Designing a nanobody against a putative Hpt protein

The target is a putative Hpt protein from Pseudomonadota, possibly a single domain of it: MSGDKIVVVIDRDLEDIVPGYIENRHKDIEALRKAVEEGDTETANVLGHRMKGSGAGYGFDEITEIGRHIETSAKSNDIDGVKKGVADLESYLQRVEVTYE

The starting nanobody, numbered sequentially along its chain, is: QVQLVESGGGLVQAGGSLRLSCAASERISSFNLMGWFRQAPGKEREFVAAISRSGRFTDYADSVKGRFTISRDNNKNTISLQMNSLKPEDTAVYYCAALAGYYDYRDPDDYDHWGQGTQVTVSS

Co-folded model of the target and the binder:
């Protein structure tokens, strides 16, 4: 990854659960790619909704916004919008570096 | 198949204390998060507390923070909820739940396994 890093400062109390949260978002990317290939907006809607509902609670406001975009795109049957959201999520996860305070 | 069994519910006077326990048929270390939820008549199931596998992360609903304490006992393979300074508004069926994935641990729809519930009734 040659892009600039995105430093996210997270409450140390979350250190125990944040790595698992991030690992599961990589699984979401794979599921979303399949959904895009198949035109499966129902799966994209569900996963977008879950990312929107969880990101900020784990300290990742950007994941909440990406989830919102995917959910909104899926609800309007905009598969190209879902595809862009997936690319944004992948780029974010490759660039994010977590520090705990 | 994972089974969760709550115990320790009952009738208690306002200001009193009660301790709930949840026993699991599998090792509780296999779940990333476990939690307690409650449902009062006519209301939706709501988040009460969650605890991570290590026990170092805990979180509570604002309405119970400072009064309730979630804990885990790996030797007994249980999680517990110590409820102090109980109020009539705490009256509900309390459910134990386990979360293998990583989504919103405050959202009951994200939990994979549920107990059958135990009734807590707080009288004035």
């Amino acid at each position: 990854m040659s892009g600039d890093k995105i430093v996210v400062v997270i409450d140390r109390d979350l250190e125990d659960i944040v790595p698992g949260y991030i690992e599961n978002r990589h699984k979401d990317i794979e599921a979303l790619r399949k959904a895009v290939e198949e035109g499966d907006t129902e799966t994209a809607n569900v996963l977008g909704h879950r990312m929107k509902g969880s990101g900020a609670g784990y300290g990742f406001d950007e994941i909440t916004e990406i989830g919102r975009h995917i959910e909104t795109s899926a609800k309007s049957n905009d598969i190209d919008g879902v595809k862009k959201g997936v690319a944004d999520l992948e780029s974010y996860l490759q660039r994010v570096e977590v520090t705990y305070e | 198949q994972v089974q969760l069994v709550e115990s320790g519910g009952g009738l208690v006077q306002a200001g009193g204390s009660l301790r709930l326990s949840c026993a699991a048929s599998e090792r509780i270390s296999s779940f990333n998060l476990m939690g307690w939820f409650r449902q009062a008549p006519g209301k939706e199931r709501e988040f009460v507390a969650a605890i991570s596998r290590s026990g170092r992360f805990t979180d509570y609903a604002d309405s119970v923070k400072g009064r309730f304490t979630i804990s885990r006992d790996n030797n007994k393979n249980t999680i517990s909820l110590q409820m102090n300074s109980l109020k009539p508004e705490d009256t509900a069926v309390y459910y134990c739940a386990a979360l293998a994935g990583y989504y919103d641990y405050r959202d009951p729809d994200d939990y994979d396994h549920w107990g059958q519930g135990t009734q807590v009734t707080v009288s004035s």

Nothing here was measured: all structures and effects on binding are computed predictions.

Q: The first design changes serine 52 to valine in CDR2, and tyrosine 102 to lysine and tyrosine 105 to arginine in CDR3. Ser52 hydrogen-bonds to target Asp16, and Tyr105 grazes target Ile17 and Tyr58. Tyr102 lies against target Ile17, Gly20, Tyr21 and Asn24, with a backbone hydrogen bond to Arg25. How does this compare with the start?

A: It is far less likely to bind, by the model, and the start remains the current lead. No reliable pose emerges. Trading rings for charged chains beside Ile17 may be costly, as may losing the serine hydroxyl, but the effects cannot be separated.

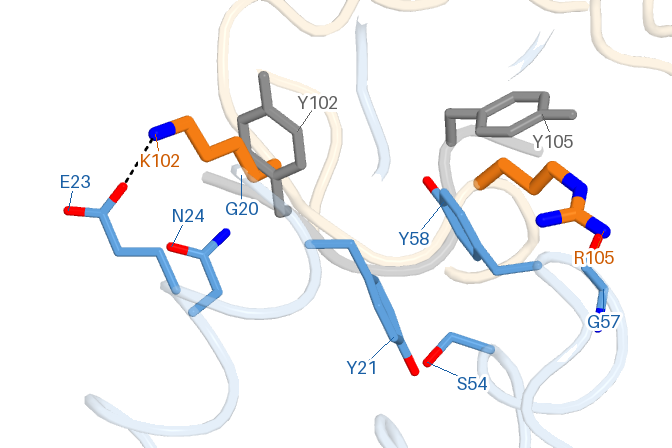
Tyrosine 102 to lysine and tyrosine 105 to arginine near target Tyr21, Asn24 and Tyr58, with old side chains gray, new ones orange and target residues blue. In every panel, a dashed line is a polar contact in that particular model; the text counts only contacts that most of the models share.

Q: Asp110 in CDR3 forms a salt bridge with target Arg50. What follows from changing aspartate 110 to tryptophan?

A: The change is predicted to be harmful and is dropped. The model cannot place this binder with confidence. A neutral ring cannot form a salt bridge, which suggests that the charge pairing matters.

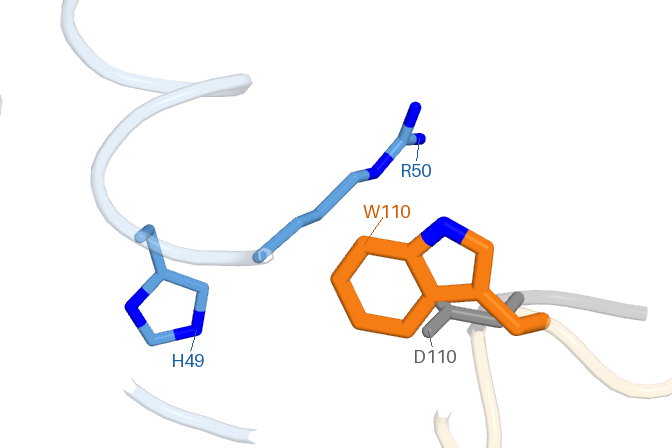
Aspartate 110 to tryptophan, beside target His49 and Arg50.

Q: In CDR3, Tyr103 rests against target Arg25 and Arg50, hydrogen-bonds to Asp28, and bonds through its backbone to Tyr58. Binder Asp104 brushes target Gly53 and Ser54, while Tyr102 covers the stretch from Ile17 to Asn24. How does changing tyrosine 102 to histidine, tyrosine 103 to valine and aspartate 104 to threonine fare?

A: The design scores far below the current lead, with no dependable pose. Histidine offers a smaller ring, and valine has neither the reach nor the hydroxyl to bond to Asp28, so the loop probably fits less well.

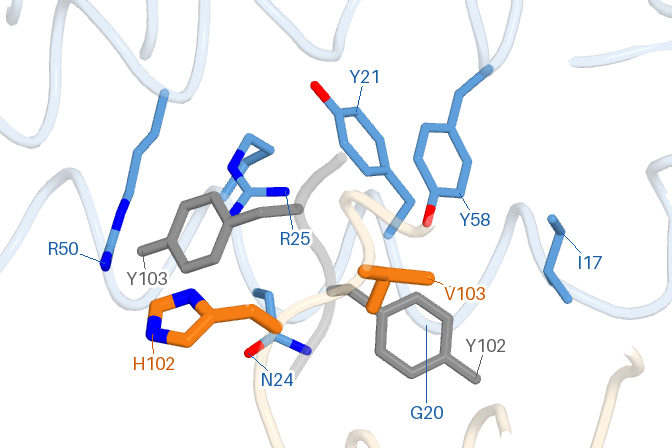
Tyrosine 102 to histidine and tyrosine 103 to valine, overlaid on the earlier pose near target Tyr21, Arg25 and Arg50.

Q: Arg53 in CDR2 only skims target Asp16, whereas Tyr102 lies along target Tyr21 and Tyr103 bonds to target Asp28. What about arginine 53 to asparagine, tyrosine 102 to phenylalanine and tyrosine 103 to leucine?

A: The set is predicted to be damaging and is not kept. The pose is uncertain. Both CDR3 positions stay hydrophobic but lose their hydroxyls, hinting that nonpolar bulk is not enough on this partly polar surface.

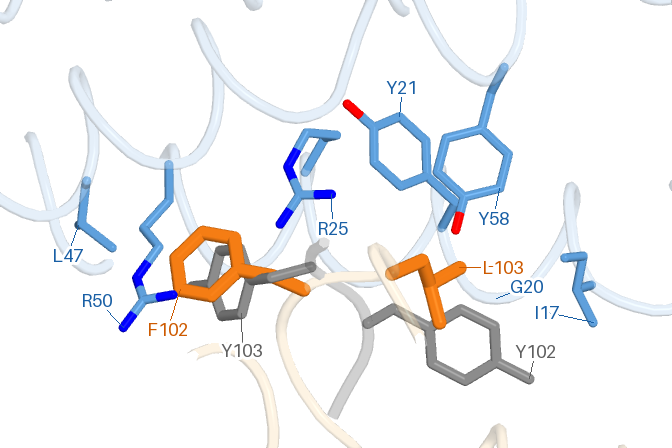
Tyrosine 102 to phenylalanine and tyrosine 103 to leucine, near target Tyr21, Arg25 and Arg50.

Q: Phe57 in CDR2 sits against target Leu14 and Ile17, and the binder's paired tyrosines contact target Tyr21 and Arg25, among others. Where does a design with phenylalanine 57 to isoleucine, tyrosine 102 to phenylalanine and tyrosine 103 to isoleucine stand?

A: It scores far below the current lead, and no trustworthy complex forms. Branched isoleucines may be poor substitutes for flat rings, though no single change can be blamed.

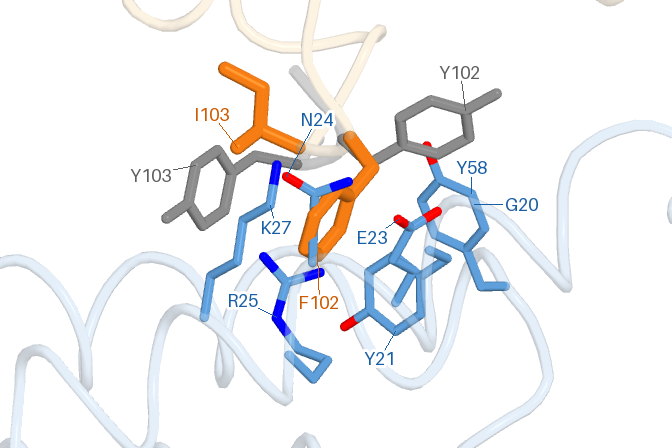
Tyrosine 102 to phenylalanine and tyrosine 103 to isoleucine, overlaid on the earlier pose near target Tyr21, Asn24 and Arg25.

Q: Arg56 in CDR2 makes a salt bridge with target Asp16. What is the effect of changing arginine 56 to glycine?

A: The design is more likely to bind, by the model, and becomes the current lead. Gly56 makes only faint contact with Asp16, so the contacts do not explain the gain. Glycine may let the loop turn more easily.

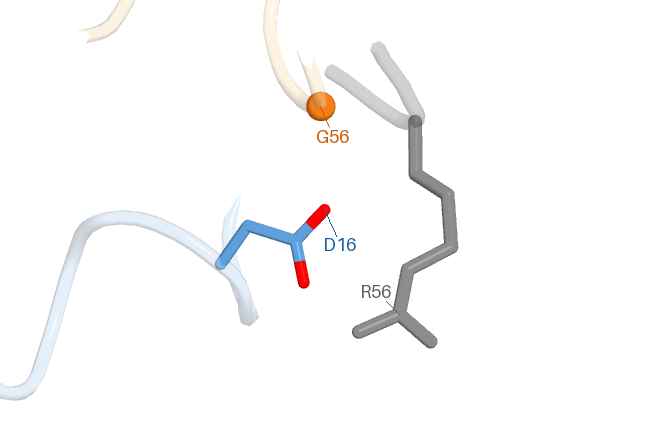
Arginine 56 to glycine, beside target Asp16.

Q: Leu33 in CDR1 just reaches target Tyr58. What does leucine 33 to phenylalanine do?

A: It is predicted to be advantageous and joins the current lead. Phe33 settles against target Leu14, Ile17 and Tyr58, plausibly filling a hydrophobic patch that leucine underfills. The pose shifts: binder Asn32 meets Ile17, and Arg53 gains a salt bridge to Asp16 and a hydrogen bond to its backbone. Meanwhile, binder Phe57, Tyr102 and Tyr103 lose their packing with target Ile17, Tyr58 and Arg25, respectively.

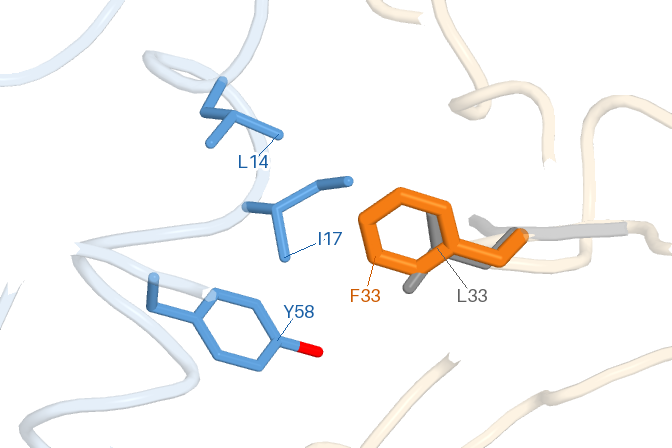
Leucine 33 to phenylalanine near target Leu14, Ile17 and Tyr58, with the old binder overlaid on the new pose.

Q: Asn32 in CDR1 now touches target Ile17, Arg53 pairs with target Asp16, and Gly101 in CDR3 has no lasting contact. What comes of asparagine 32 to alanine, arginine 53 to glycine and glycine 101 to proline?

A: This design scores above the current lead and replaces it. Ala32 and Gly53 hold no contact, and Pro101 lightly touches target Asn24 and Arg50. The pose moves again. Binder Phe57 returns to Ile17, the Tyr102 backbone bonds to Asn24, and Tyr103 hydrogen-bonds to Arg25. In exchange, Phe33 leaves target Leu14, Phe57 leaves Asp11, and binder Ser54 loses a bond to the Asp13 backbone. Proline may stiffen CDR3 in a useful shape, but the gain belongs to the whole set.

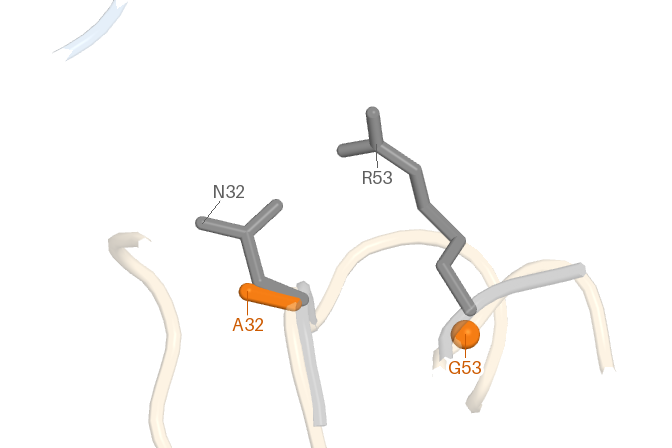
Asparagine 32 to alanine and arginine 53 to glycine, with the old binder overlaid on the new pose and no target residue close enough to draw.

Q: Binder Tyr102 now has backbone bonds to target Asn24 and Arg25, Tyr103 bonds to Arg25 and Asp28, and Tyr105 still grazes Ile17 and Tyr58. How does the model judge tyrosine 102 to serine, tyrosine 103 to glutamate and tyrosine 105 to methionine?

A: They are predicted to be very harmful together, so the current lead stands. No convincing pose is found. Glutamate might suit the target's arginines, but it could also repel Asp28, and the broad ring surfaces are gone.

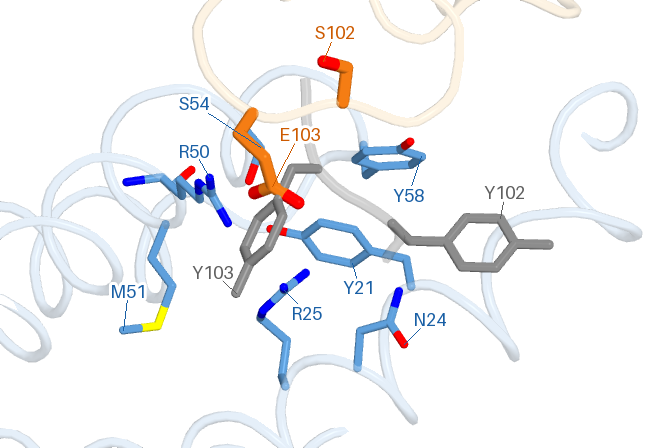
Tyrosine 102 to serine and tyrosine 103 to glutamate, near target Tyr21, Arg25 and Arg50.

Q: Binder Phe33 and Tyr102 both lean on target Ile17, and Asp110 holds target Arg50 by a salt bridge and a backbone hydrogen bond. What happens with phenylalanine 33 to arginine, tyrosine 102 to phenylalanine and aspartate 110 to asparagine?

A: By the model, this design is much less likely to bind, and it is discarded. Its placement is unresolved. Likely liabilities are a charge beside nonpolar Ile17 and the loss of Arg50's acidic partner.

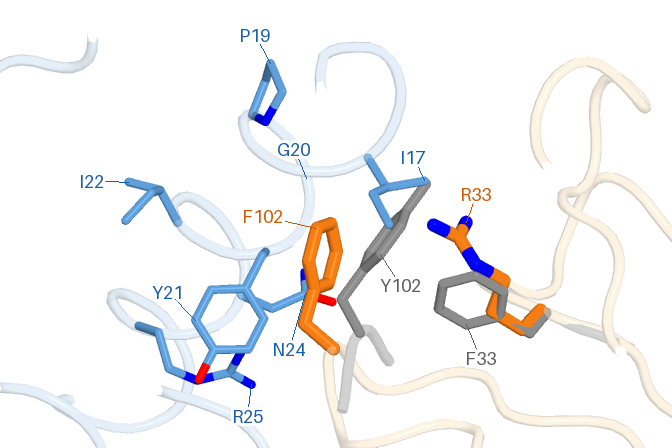
Phenylalanine 33 to arginine and tyrosine 102 to phenylalanine, overlaid on the earlier pose near target Ile17, Tyr21 and Asn24.

Q: Binder Phe33 contacts target Ile17, Tyr103 rests on target Arg25 and Arg50, and Asp107 in CDR3 has no regular partner. What is the forecast for phenylalanine 33 to tryptophan, tyrosine 103 to glutamine and aspartate 107 to leucine?

A: The combination is predicted to be severely damaging and is set aside. The model settles on no firm pose. Glutamine can hydrogen-bond but offers the arginines no ring, and tryptophan may be too large at 33.

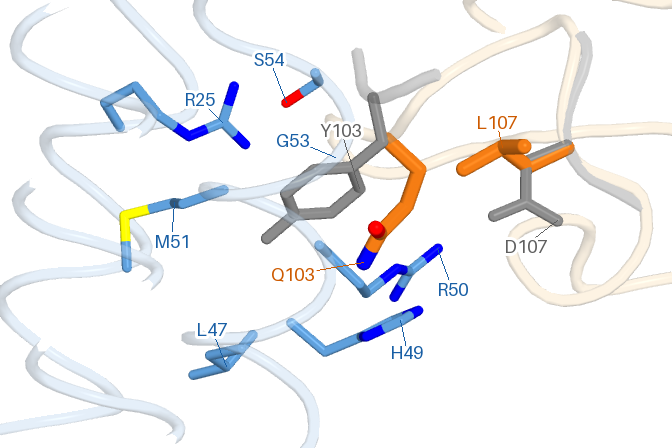
Tyrosine 103 to glutamine and aspartate 107 to leucine, overlaid on the earlier pose near target Arg25, Arg50 and Ser54.

Q: Within CDR3, Leu99 brushes target Arg50, Asp104 sits against target Ser54, and Tyr105 lightly meets target Ile17 and Tyr58. How do leucine 99 to alanine, aspartate 104 to asparagine and tyrosine 105 to tryptophan perform?

A: Together they are predicted to be helpful, and this becomes the current lead. Trp105 presses against Ile17 and Tyr58, Asn104 keeps the Ser54 contact and hydrogen-bonds to the backbone of target Gly53, and Ala99 makes no lasting contact. Binder Ser52 and Ser54 regain bonds to target Asp16, while Asp110 loses its backbone bond to Arg50. The larger ring and the amide, which can donate a hydrogen bond, may both contribute, though neither is tested alone.

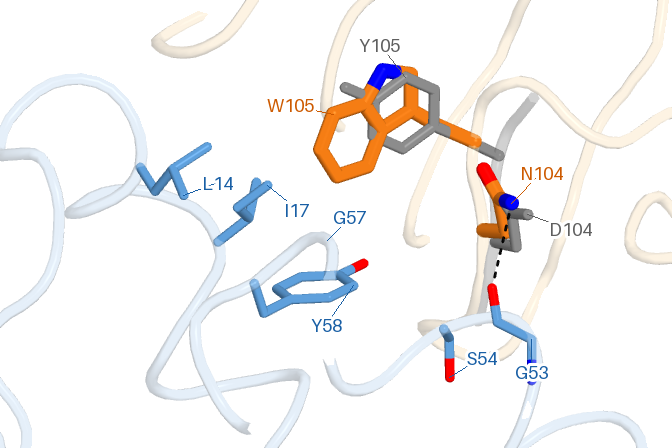
Aspartate 104 to asparagine and tyrosine 105 to tryptophan, near target Ile17, Gly53, Ser54 and Tyr58.

Q: Binder Phe57 covers target Leu14 and Ile17. What does phenylalanine 57 to methionine bring?

A: The design scores far below the current lead and lacks a credible pose. Methionine is hydrophobic too, so this patch seems to want a rigid, flat ring, consistent with the earlier isoleucine design.

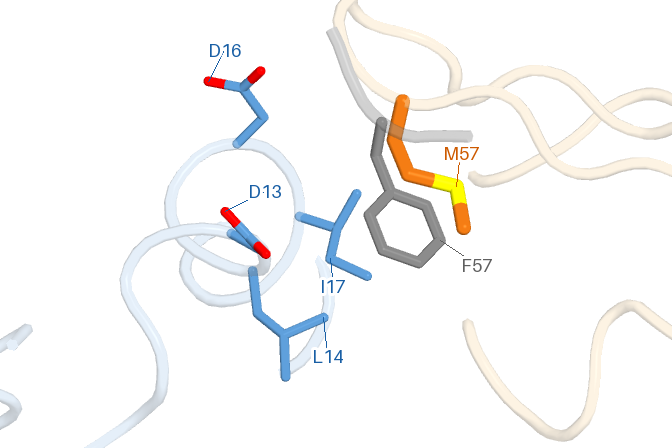
Phenylalanine 57 to methionine, near target Leu14, Asp16 and Ile17.

Q: Binder Tyr102 lines target Gly20 and Tyr21, Tyr103 lies against target Arg25, Arg50 and Ser54, and Asn104 bonds to the target's Gly53 backbone. What results from tyrosine 102 to serine, tyrosine 103 to arginine and asparagine 104 to serine?

A: The design is far less likely to bind, by the model, and is not adopted. No clear pose appears. The serines probably leave gaps, and the new arginine may be repelled by Arg25 and Arg50.

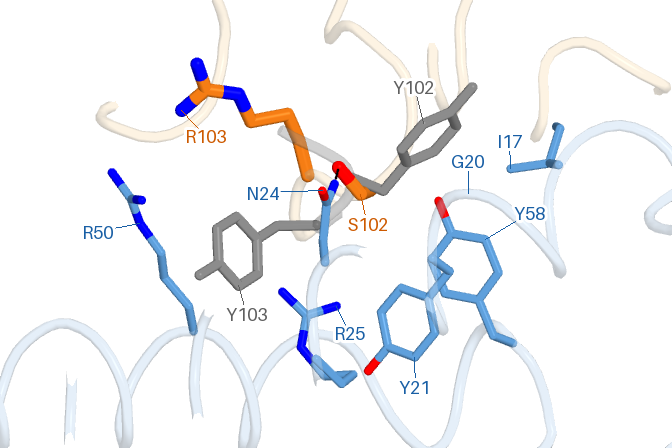
Tyrosine 102 to serine and tyrosine 103 to arginine, near target Tyr21, Arg25 and Arg50.

Q: Binder Phe33 still rests on target Ile17. What if the starting residue returns, with phenylalanine 33 to leucine?

A: The reversal is predicted to be harmful, so Phe33 stays. Leu33 keeps no consistent contact. Binder Pro101 moves against target Asn24, while Tyr102 stops packing there and hydrogen-bonds to the backbones of target Ile17 and Tyr21. These additions apparently do not make up for the missing ring.

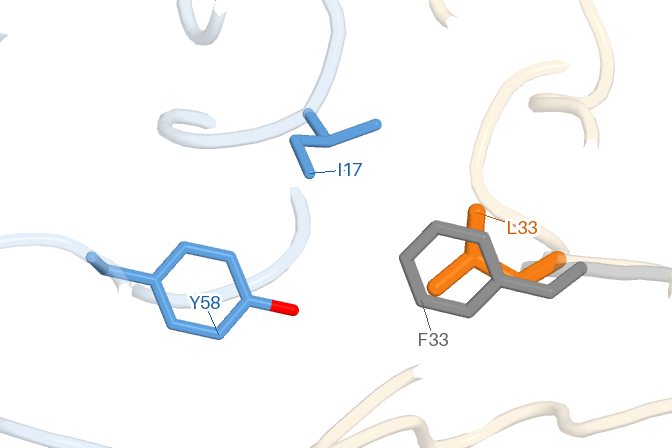
Phenylalanine 33 to leucine, near target Ile17 and Tyr58.

Q: Binder Ser52 hydrogen-bonds to target Asp16. How does serine 52 to phenylalanine fare?

A: It is predicted to be highly damaging and is rejected. Phe52 reaches target Ile17 and binder Tyr102 picks up Tyr58, but both serine bonds to Asp16 vanish and Trp105 leaves Ile17. The ring probably crowds a spot better suited to a small hydrogen-bond donor.

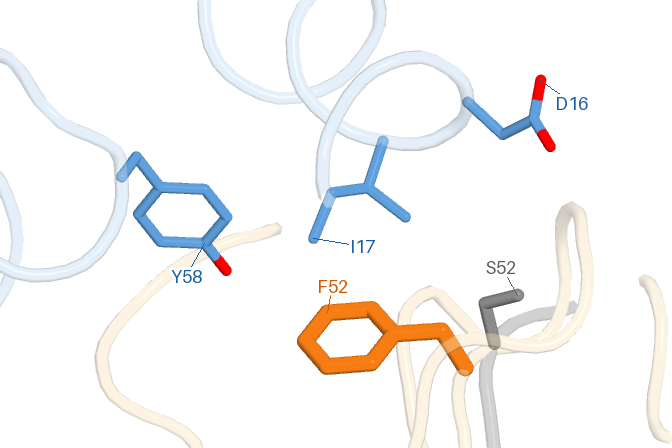
Serine 52 to phenylalanine, near target Asp16, Ile17 and Tyr58.

The best design overall carries Ala32, Phe33, Gly53, Gly56, Ala99, Pro101, Asn104 and Trp105. It scores far above the start, with a confidently predicted interface. Its sequence is: QVQLVESGGGLVQAGGSLRLSCAASERISSFAFMGWFRQAPGKEREFVAAISGSGGFTDYADSVKGRFTISRDNNKNTISLQMNSLKPEDTAVYYCAAAAPYYNWRDPDDYDHWGQGTQVTVSS

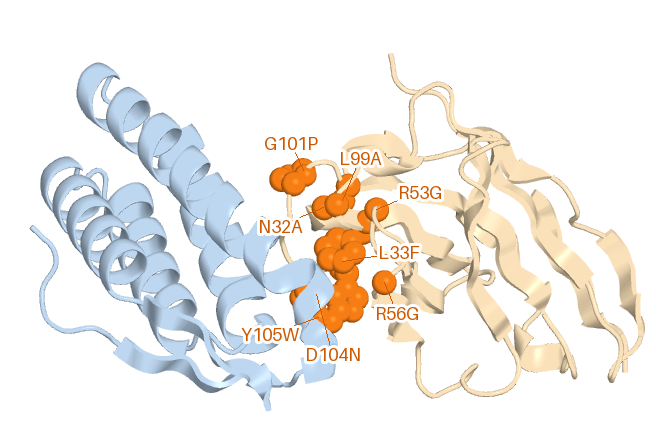
The final complex, with the target pale blue, the binder pale orange and side chains that differ from the start as orange spheres.

On this helical surface, the predictions favor aromatic rings around target Ile17. Phenylalanine at binder positions 33 and 57 has the clearest support, from single changes, while Trp105, which also meets target Tyr58, arrives as part of a set. Tyr102 along target Gly20, Tyr21 and Asn24, and Tyr103 among Arg25, Asp28 and Arg50, form the core of the CDR3 contact. Every design replacing either scores lower, although always with other changes present.

Around these rings, the predictions favor small hydroxyl side chains at binder 52 and 54 for target Asp16, an amide at 104 for the target's Gly53 backbone, and an acid at 110 for Arg50. Salt bridges to Asp16 appear dispensable, since binder positions 53 and 56 both end as glycine. The predictions argue against replacing the interface rings with aliphatic or charged chains, adding bulk at 52, and removing the charge at 110.